# Designing a nanobody against a DUF5615 protein

The target is a DUF5615 domain-containing protein from Phycisphaerae.

Target sequence: MKVLLDENLPHDLRRLIVGRDCFTVAYMKWNGLTNGKLLATAADAGFDVMLTLDAGIEFQHDVRQLPLSVMIVRARTSDMDDLAPLVPAILQHLAKLEPRSVVKVS

Starting nanobody, numbered sequentially along the chain: QVQLQESGGGLVQPGGSLRLSCAASGDVSSIYFVGWYRQSPGKQRELVATILKGGATYHVYSVKGRFTISRENAKNAWYLQMNSLKPEDTGVYYCHAITLSGGQSWGQGTQVTVSS

Structure prediction before any mutation:
Amino acid sequence: MKVLLDENLPHDLRRLIVGRDCFTVAYMKWNGLTNGKLLATAADAGFDVMLTLDAGIEFQHDVRQLPLSVMIVRARTSDMDDLAPLVPAILQHLAKLEPRSVVKVS
Amino acid sequence: QVQLQESGGGLVQPGGSLRLSCAASGDVSSIYFVGWYRQSPGKQRELVATILKGGATYHVYSVKGRFTISRENAKNAWYLQMNSLKPEDTGVYYCHAITLSGGQSWGQGTQVTVSS
């Protein structure tokens, strides 16, 4: 499973996404792409899911036409202290991830 | 089901050390995630440190470098070594376990009081 971390997630979160191939938007050099272009580009590169803090992505896209799955992480802030408590739920949802779906984790 | 029992709390002076223990029983082989949380008076329960089954750890900023979470697989036990304790570390410390199926268990808590 290939996991993409959106720009709004801290790089250090990658260390806790164990057992998956996890990459950041910055590492892929995809900074500045619009959400639609980012999702399409990630799907073409073989990513299965993008993790993001941007809850608006659910309302900006027809979920029936998503090119890959999106996990919306509903943390209080982008601080690792607020994200780390959500890692168990993130990993559990990744283990049962359905193709091209939207998953909310809080 | 997983049952958790904390121990090792107590009263200690600033700069002192304590070691908290969390013993697990029941269906312990399914535990994927263990965390230590604390609750100070008048505040919500907050994460202190966590350890994943594969050994990856995270310590919150306020305790990084002072506290160390660890696991002893042979005893189904987890520890929180707490060094350089400060009055703001005072609170009830809870062990939290999450299984692969998503089941959660909390211990009853152990009191830590840091006072001069």

All structures and binding effects here are model predictions, and experiments might show something different.

## CDR1 and CDR3 around the target's Pro88

Problem: In the starting binder, Phe33 of CDR1 rests against the target's Val87 and Pro88. What does Phe33Tyr do?

Solution: It scores about level with the start, which remains the running best. Tyr33 keeps the contact with Pro88 but leaves Val87. The ring seems to serve much as before, with no net gain from the hydroxyl.

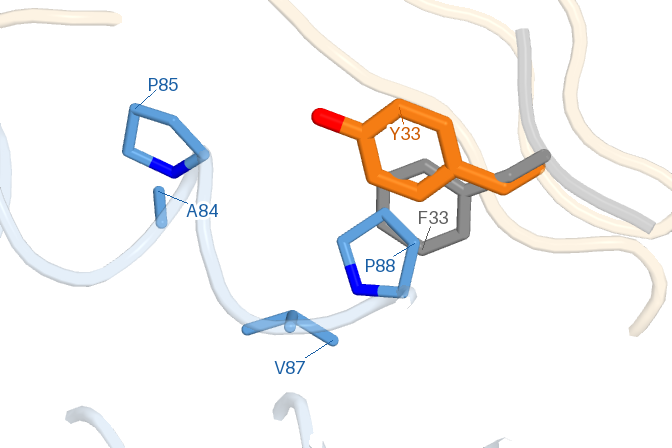
Phe33Tyr beside the target's Val87 and Pro88, with the old side chain in gray, the new one in orange and target residues in blue. These views use one predicted model apiece and draw its polar contacts as dashes; the text follows the consensus of the predictions, so the two can differ.

Problem: The binder's Ile98, in CDR3, also lies against the target's Pro88. How does Ile98Thr fare?

Solution: The substitution is computed to be unfavorable and is dropped. Thr98 still meets Pro88, while the contact with the target's Leu91 passes from the binder's Tyr32 to Phe33. Threonine is smaller and more polar than isoleucine, so it probably covers the nonpolar proline ring less well.

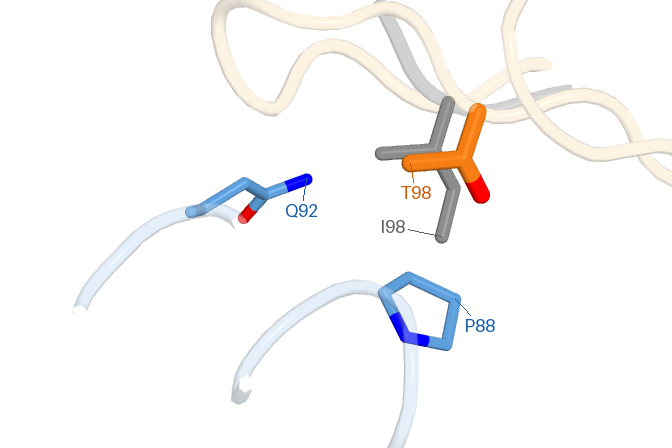
Ile98Thr with the target's Pro88 and Gln92.

Problem: What if the same isoleucine, in contact with the target's Pro88, is changed by Ile98Pro?

Solution: This variant scores far below the running best, and the model cannot place it reliably on the target. Proline restricts the backbone and lacks an amide hydrogen, which may distort the base of CDR3.

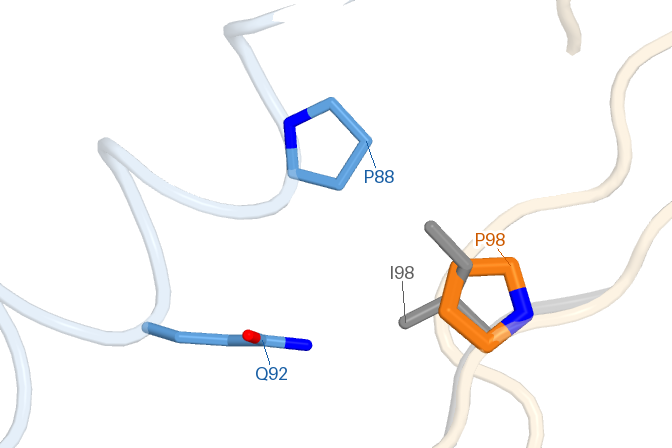
Ile98Pro laid onto the earlier design's pose, near the target's Pro88 and Gln92.

Problem: Tyr32 in the binder's CDR1 leans on the target's Leu91. What follows from Tyr32Glu?

Solution: The design scores above the start and becomes the running best. Glu32 makes no lasting contact with the target, but its neighbor Phe33 now reaches Leu91. Removing the bulky tyrosine may let the phenylalanine settle in, though the same handover occurred with Ile98Thr, so it cannot be the whole explanation.

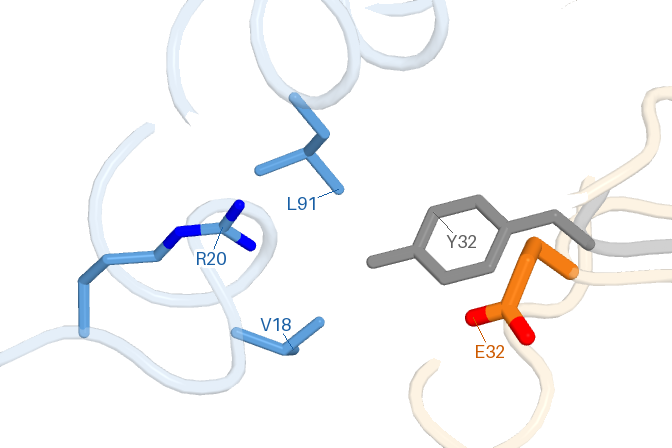
Tyr32Glu with the target's Val18, Arg20 and Leu91.

## CDR2 and the neighboring CDR1

Problem: The binder's Lys53, in CDR2, has no consistent contact with the target. Does Lys53Arg make a difference?

Solution: The computed effect is neutral, and lysine stays. Arg53 finds no steady partner either, as might be expected when one long, positive side chain replaces another away from the interface.

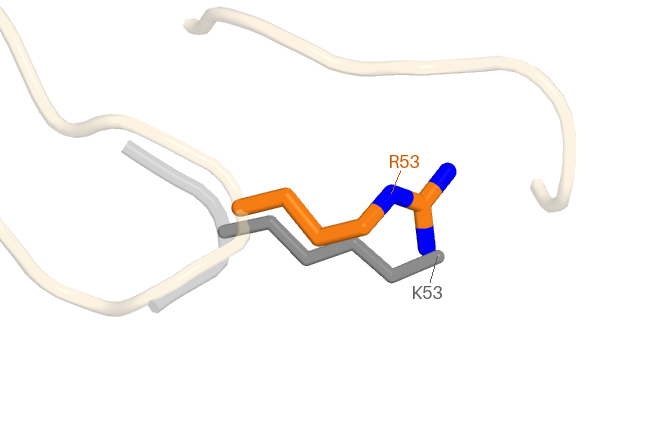
Lys53Arg, with no target residue close enough to be drawn.

Problem: With Glu32 beside it, the binder's Phe33 touches the target's Pro88 and Leu91. How does Phe33Tyr fare in this setting?

Solution: Here it scores below the running best and is set aside. Tyr33 contacts Val87 and Pro88 but gives up Leu91. The hydroxyl may nudge the ring away from the leucine, costing a contact that the starting phenylalanine did not have to lose.

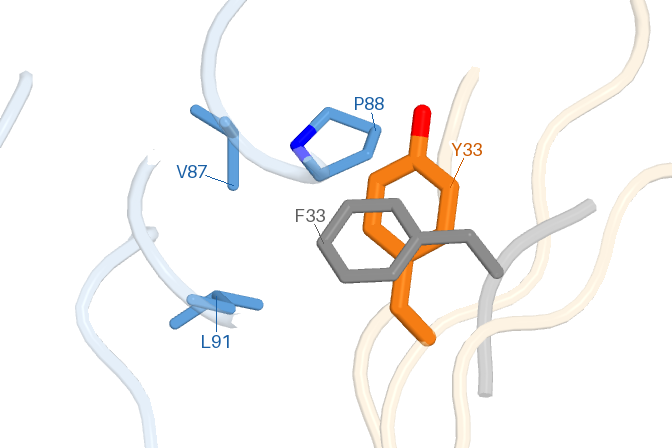
Phe33Tyr with the target's Val87, Pro88 and Leu91.

Problem: Tyr58 in the binder's CDR2 nestles against the target's Met80, Asp81 and Ala84, and hydrogen-bonds to both the side chain and the backbone of Asp81. What is the effect of Tyr58Arg?

Solution: It is computed to be strongly unfavorable, and no dependable binding arrangement emerges. Arginine could in principle pair with the aspartate, but its flexible chain probably cannot replace a flat ring that fills nonpolar space while holding a hydroxyl in position.

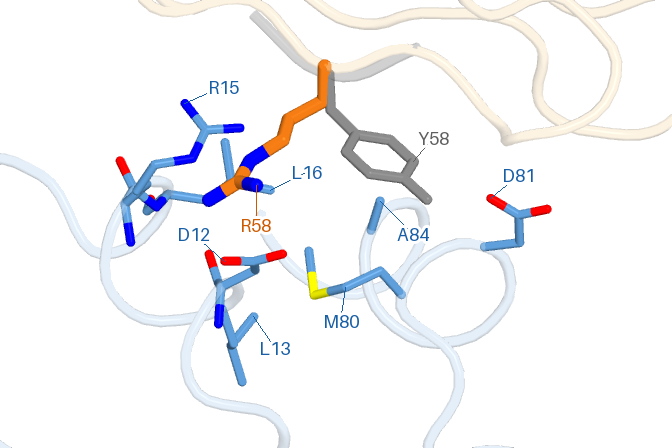
Tyr58Arg laid onto the earlier design's pose, among target residues including Leu16, Met80, Asp81 and Ala84.

Problem: Tyr58His puts a different ring at that same spot, by the target's Met80, Asp81 and Ala84. How does it compare?

Solution: The variant scores below the running best, so tyrosine is retained. His58 still touches Met80 and Ala84 and hydrogen-bonds to the Asp81 side chain, but it loses the backbone bond and the close packing against Asp81. The shorter ring appears to do only part of tyrosine's job.

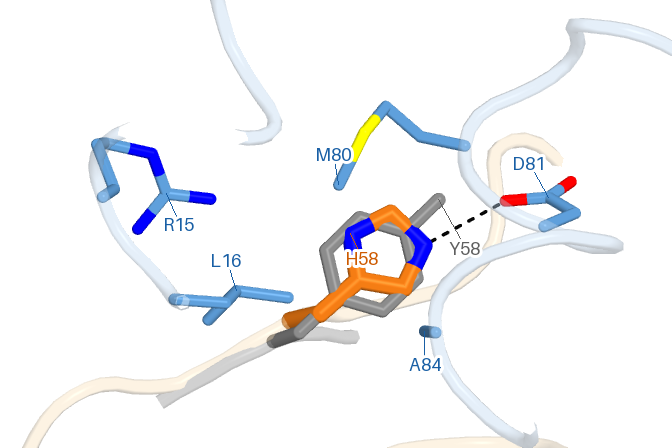
Tyr58His with the target's Met80, Asp81 and Ala84.

Problem: Back in CDR1, the binder's Phe33 covers the target's Pro88 and Leu91. What happens with Phe33Asn?

Solution: The design scores well below the running best, by a large margin, and its position on the target becomes uncertain. A small polar amide is likely a poor substitute for a broad ring on this hydrophobic patch.

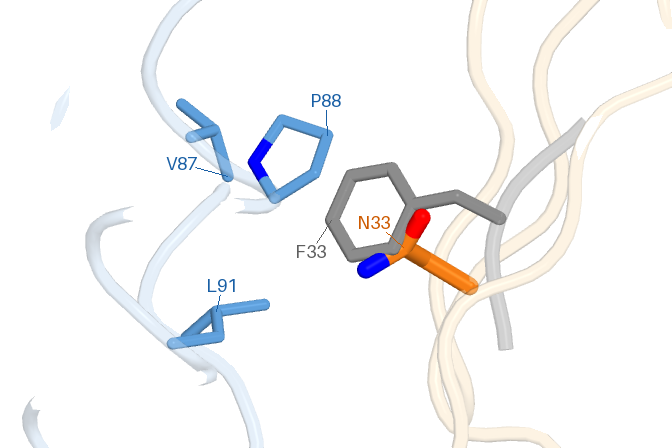
Phe33Asn with the target's Val87, Pro88 and Leu91.

Problem: Ala56 in the binder's CDR2 only grazes the target's Arg15, Leu16 and Val18. What does Ala56Pro bring?

Solution: It scores on a par with the running best and is not adopted. Pro56 sits against Val18, so the loop seems to accept a rigid nonpolar residue here without gaining from it.

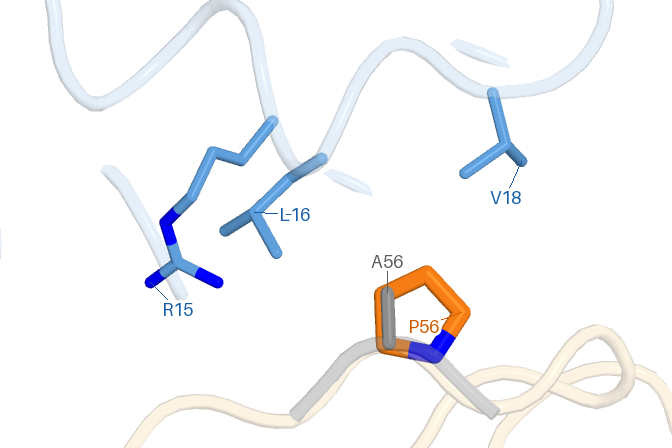
Ala56Pro with the target's Arg15, Leu16 and Val18.

Problem: And what comes of Ala56Gly, at the same light contact with the target's Arg15, Leu16 and Val18?

Solution: The substitution is computed to be highly unfavorable, and alanine stays. Gly56 has no steady contact, and the binder shifts on the target, with the backbone of its Gly102 gaining a hydrogen bond to the target's Gln92. Since alanine and proline both serve, glycine's flexibility or its lack of a side chain may unsettle CDR2.

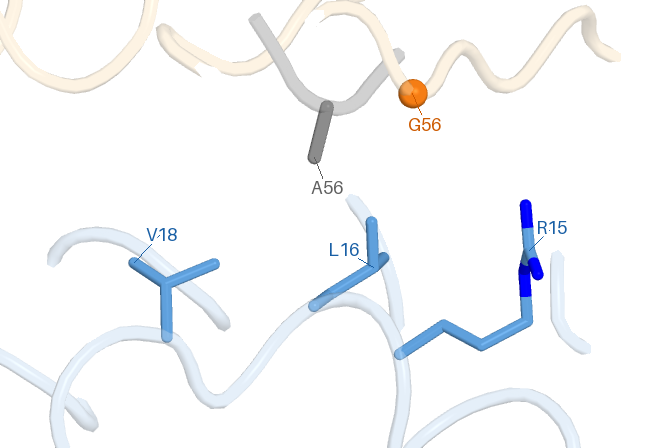
Ala56Gly with the target's Arg15, Leu16 and Val18.

## The target's helix from Val87 to Gln92

Problem: The binder's Ile98 sits against the target's Pro88. How does a larger side chain, Ile98Tyr, perform?

Solution: It scores below the running best and is discarded. Tyr98 still touches Pro88 and adds no new partner. Taken with threonine and proline, this suggests a preference for isoleucine's moderate size and nonpolar shape.

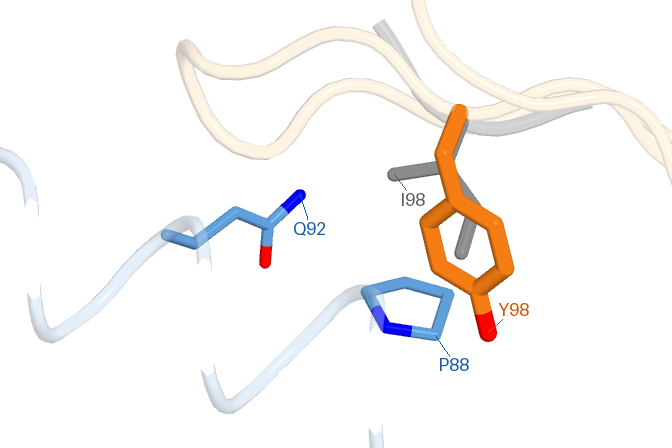
Ile98Tyr with the target's Pro88 and Gln92.

Problem: What does Phe33Lys do where the binder's ring meets the target's Pro88 and Leu91?

Solution: The computed effect is very unfavorable, and the model settles on no trustworthy complex. Lysine removes the flat surface and brings a charge to a nonpolar patch, and either change could be costly.

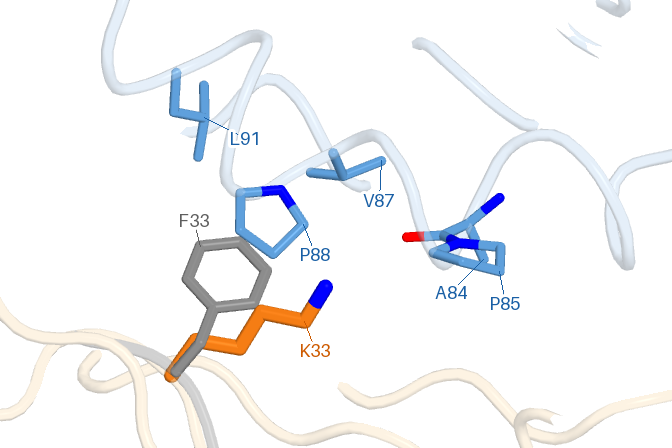
Phe33Lys laid onto the earlier design's pose, by the target's Val87, Pro88 and Leu91.

Problem: Leu100 in the binder's CDR3 makes no lasting contact with the target. What is the result of Leu100Val?

Solution: The variant scores above the running best and takes its place, carrying Glu32 and Val100 forward. Val100 itself only brushes the target's Gln92. Elsewhere, the binder's Glu32 gains a hydrogen bond to Gln92, Phe33 comes against that same glutamine, and Leu52 reaches the target's Val87. The benefit therefore looks indirect: the shorter, beta-branched side chain may adjust CDR3 so that the other loops sit closer.

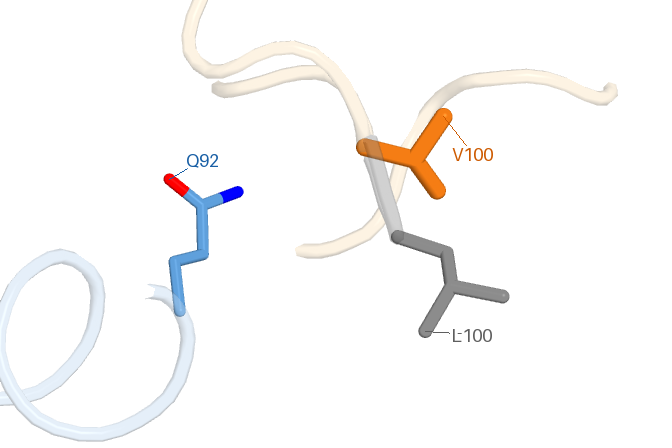
Leu100Val with the target's Gln92.

Problem: The binder's Phe33 now touches the target's Pro88, Leu91 and Gln92. How does Phe33Gln fare?

Solution: It scores far below the running best, with no reliable placement on the target. Glutamine is longer than asparagine and uncharged unlike lysine, yet it fares as badly. The missing aromatic ring is the likeliest common cause.

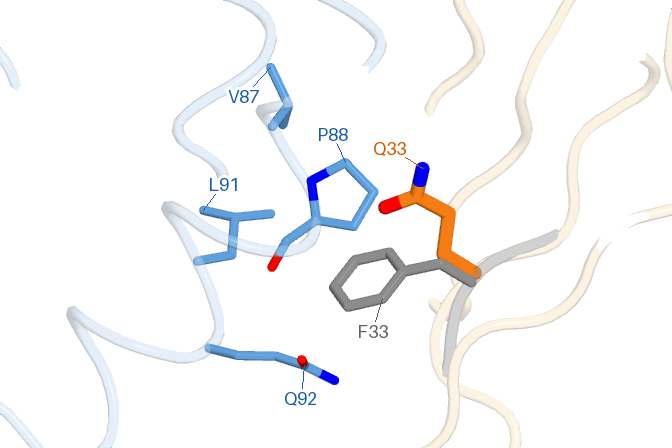
Phe33Gln laid onto the earlier design's pose, near the target's Val87, Pro88, Leu91 and Gln92.

Problem: With both Glu32 and Val100 in the binder, what does Phe33Tyr do at that contact with the target's Pro88, Leu91 and Gln92?

Solution: This time it is computed to be favorable, and Tyr33 joins the running best. The ring spans Val87, Pro88 and Leu91. The binder's Glu32 now lies against the target's Val18 and Leu91 and forms a salt bridge with Arg20. In exchange, the binder's Glu32 and Thr99 lose their hydrogen bonds to Gln92, and its Leu52 leaves Val87.

Only Val100 separates this trial from the one in which tyrosine was unfavorable. It may allow a fit in which the ring keeps Leu91 while the glutamate reaches the arginine, a sign that a substitution's value depends on its surroundings.

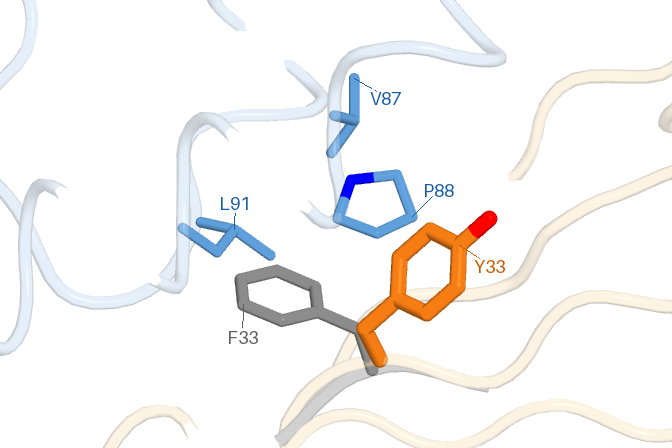
Phe33Tyr with the old binder laid onto the new pose, beside the target's Val87, Pro88 and Leu91.

## Along CDR3

Problem: The binder's Ser101 lightly touches the target's Ala95 and Lys96. What does Ser101Tyr change?

Solution: The two designs score about alike, so serine stays. Tyr101 merely skims the same residues, suggesting that the ring finds nowhere to bury itself at this edge.

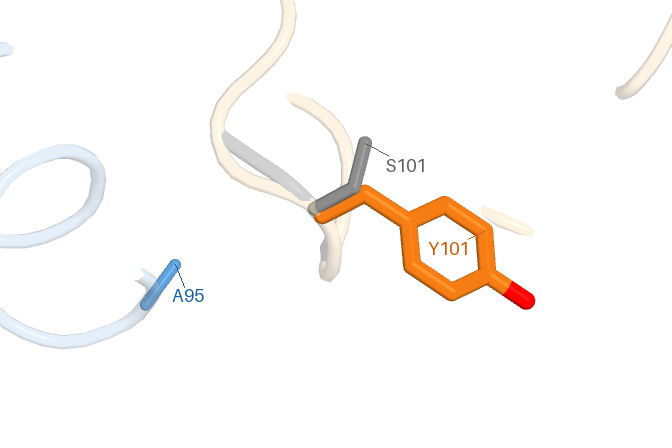
Ser101Tyr with the target's Ala95.

Problem: Gln104 of the binder makes only glancing contact with the target's Gln92. What about Gln104Phe?

Solution: It is computed to be neutral and is not carried forward. Phe104 is just as loosely engaged with Gln92, so polarity probably matters little here.

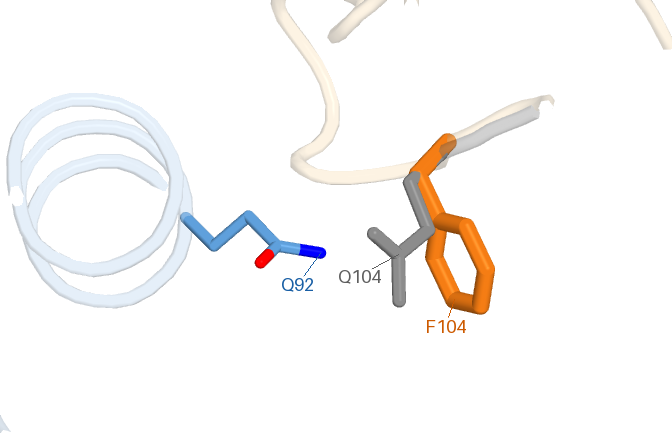
Gln104Phe with the target's Gln92.

Problem: The binder's His96 rests against the target's Pro88. How does His96Phe compare?

Solution: It scores roughly even with the running best, which is left unchanged. Phe96 keeps the Pro88 contact, and the binder's Gln104 gains a hydrogen bond to the target's Gln92 without a net benefit. Either ring seems able to cover the proline.

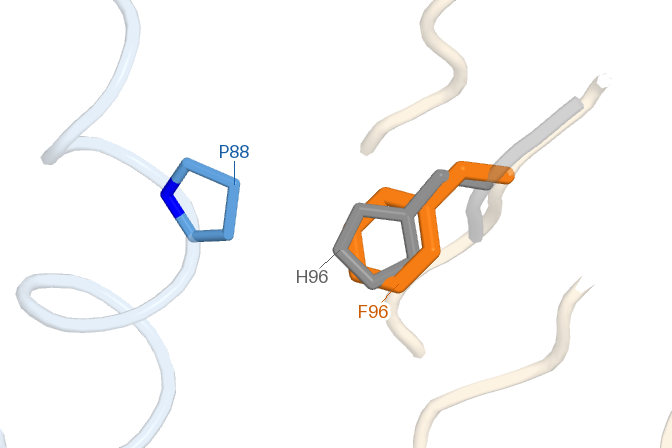
His96Phe with the target's Pro88.

## What this target wants

The best design overall carries Tyr32Glu, Phe33Tyr and Leu100Val. It scores far above the start, and its interface is predicted with confidence.

Final sequence: QVQLQESGGGLVQPGGSLRLSCAASGDVSSIEYVGWYRQSPGKQRELVATILKGGATYHVYSVKGRFTISRENAKNAWYLQMNSLKPEDTGVYYCHAITVSGGQSWGQGTQVTVSS

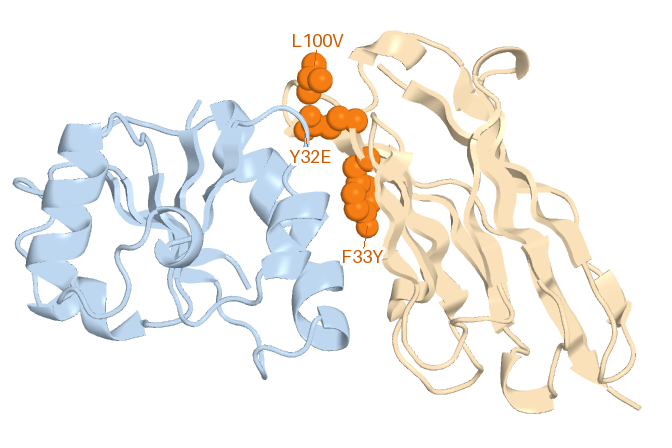
The whole final complex, with the target in pale blue, the binder in pale orange and the side chains that differ from the start as orange spheres.

The predictions favor aromatic rings at two binder positions. Tyr58 covers the target's Leu16, Met80, Asp81 and Ala84 and hydrogen-bonds to Asp81. Position 33 covers the target's Val87, Pro88 and Leu91, with tyrosine preferred over phenylalanine only once Glu32 and Val100 are both present.

Around these, the models favor nonpolar Ile98 against the target's Pro88 and Gln92, acidic Glu32 within reach of its Arg20, and compact Val100 in CDR3. Histidine or phenylalanine suits binder position 96, and alanine or proline suits position 56. The binder's framework contributes too, though it was not varied: Leu47 meets the target's Ala84 and Pro85, while Val60 and the backbone of Tyr61 engage Asp81.

The predictions argue most strongly against asparagine, glutamine or lysine at binder position 33, arginine at 58, proline at 98 and glycine at 56. Histidine at 58 and threonine or tyrosine at 98 are also computed to be unfavorable, while new rings at the peripheral positions 101 and 104 bring no predicted gain.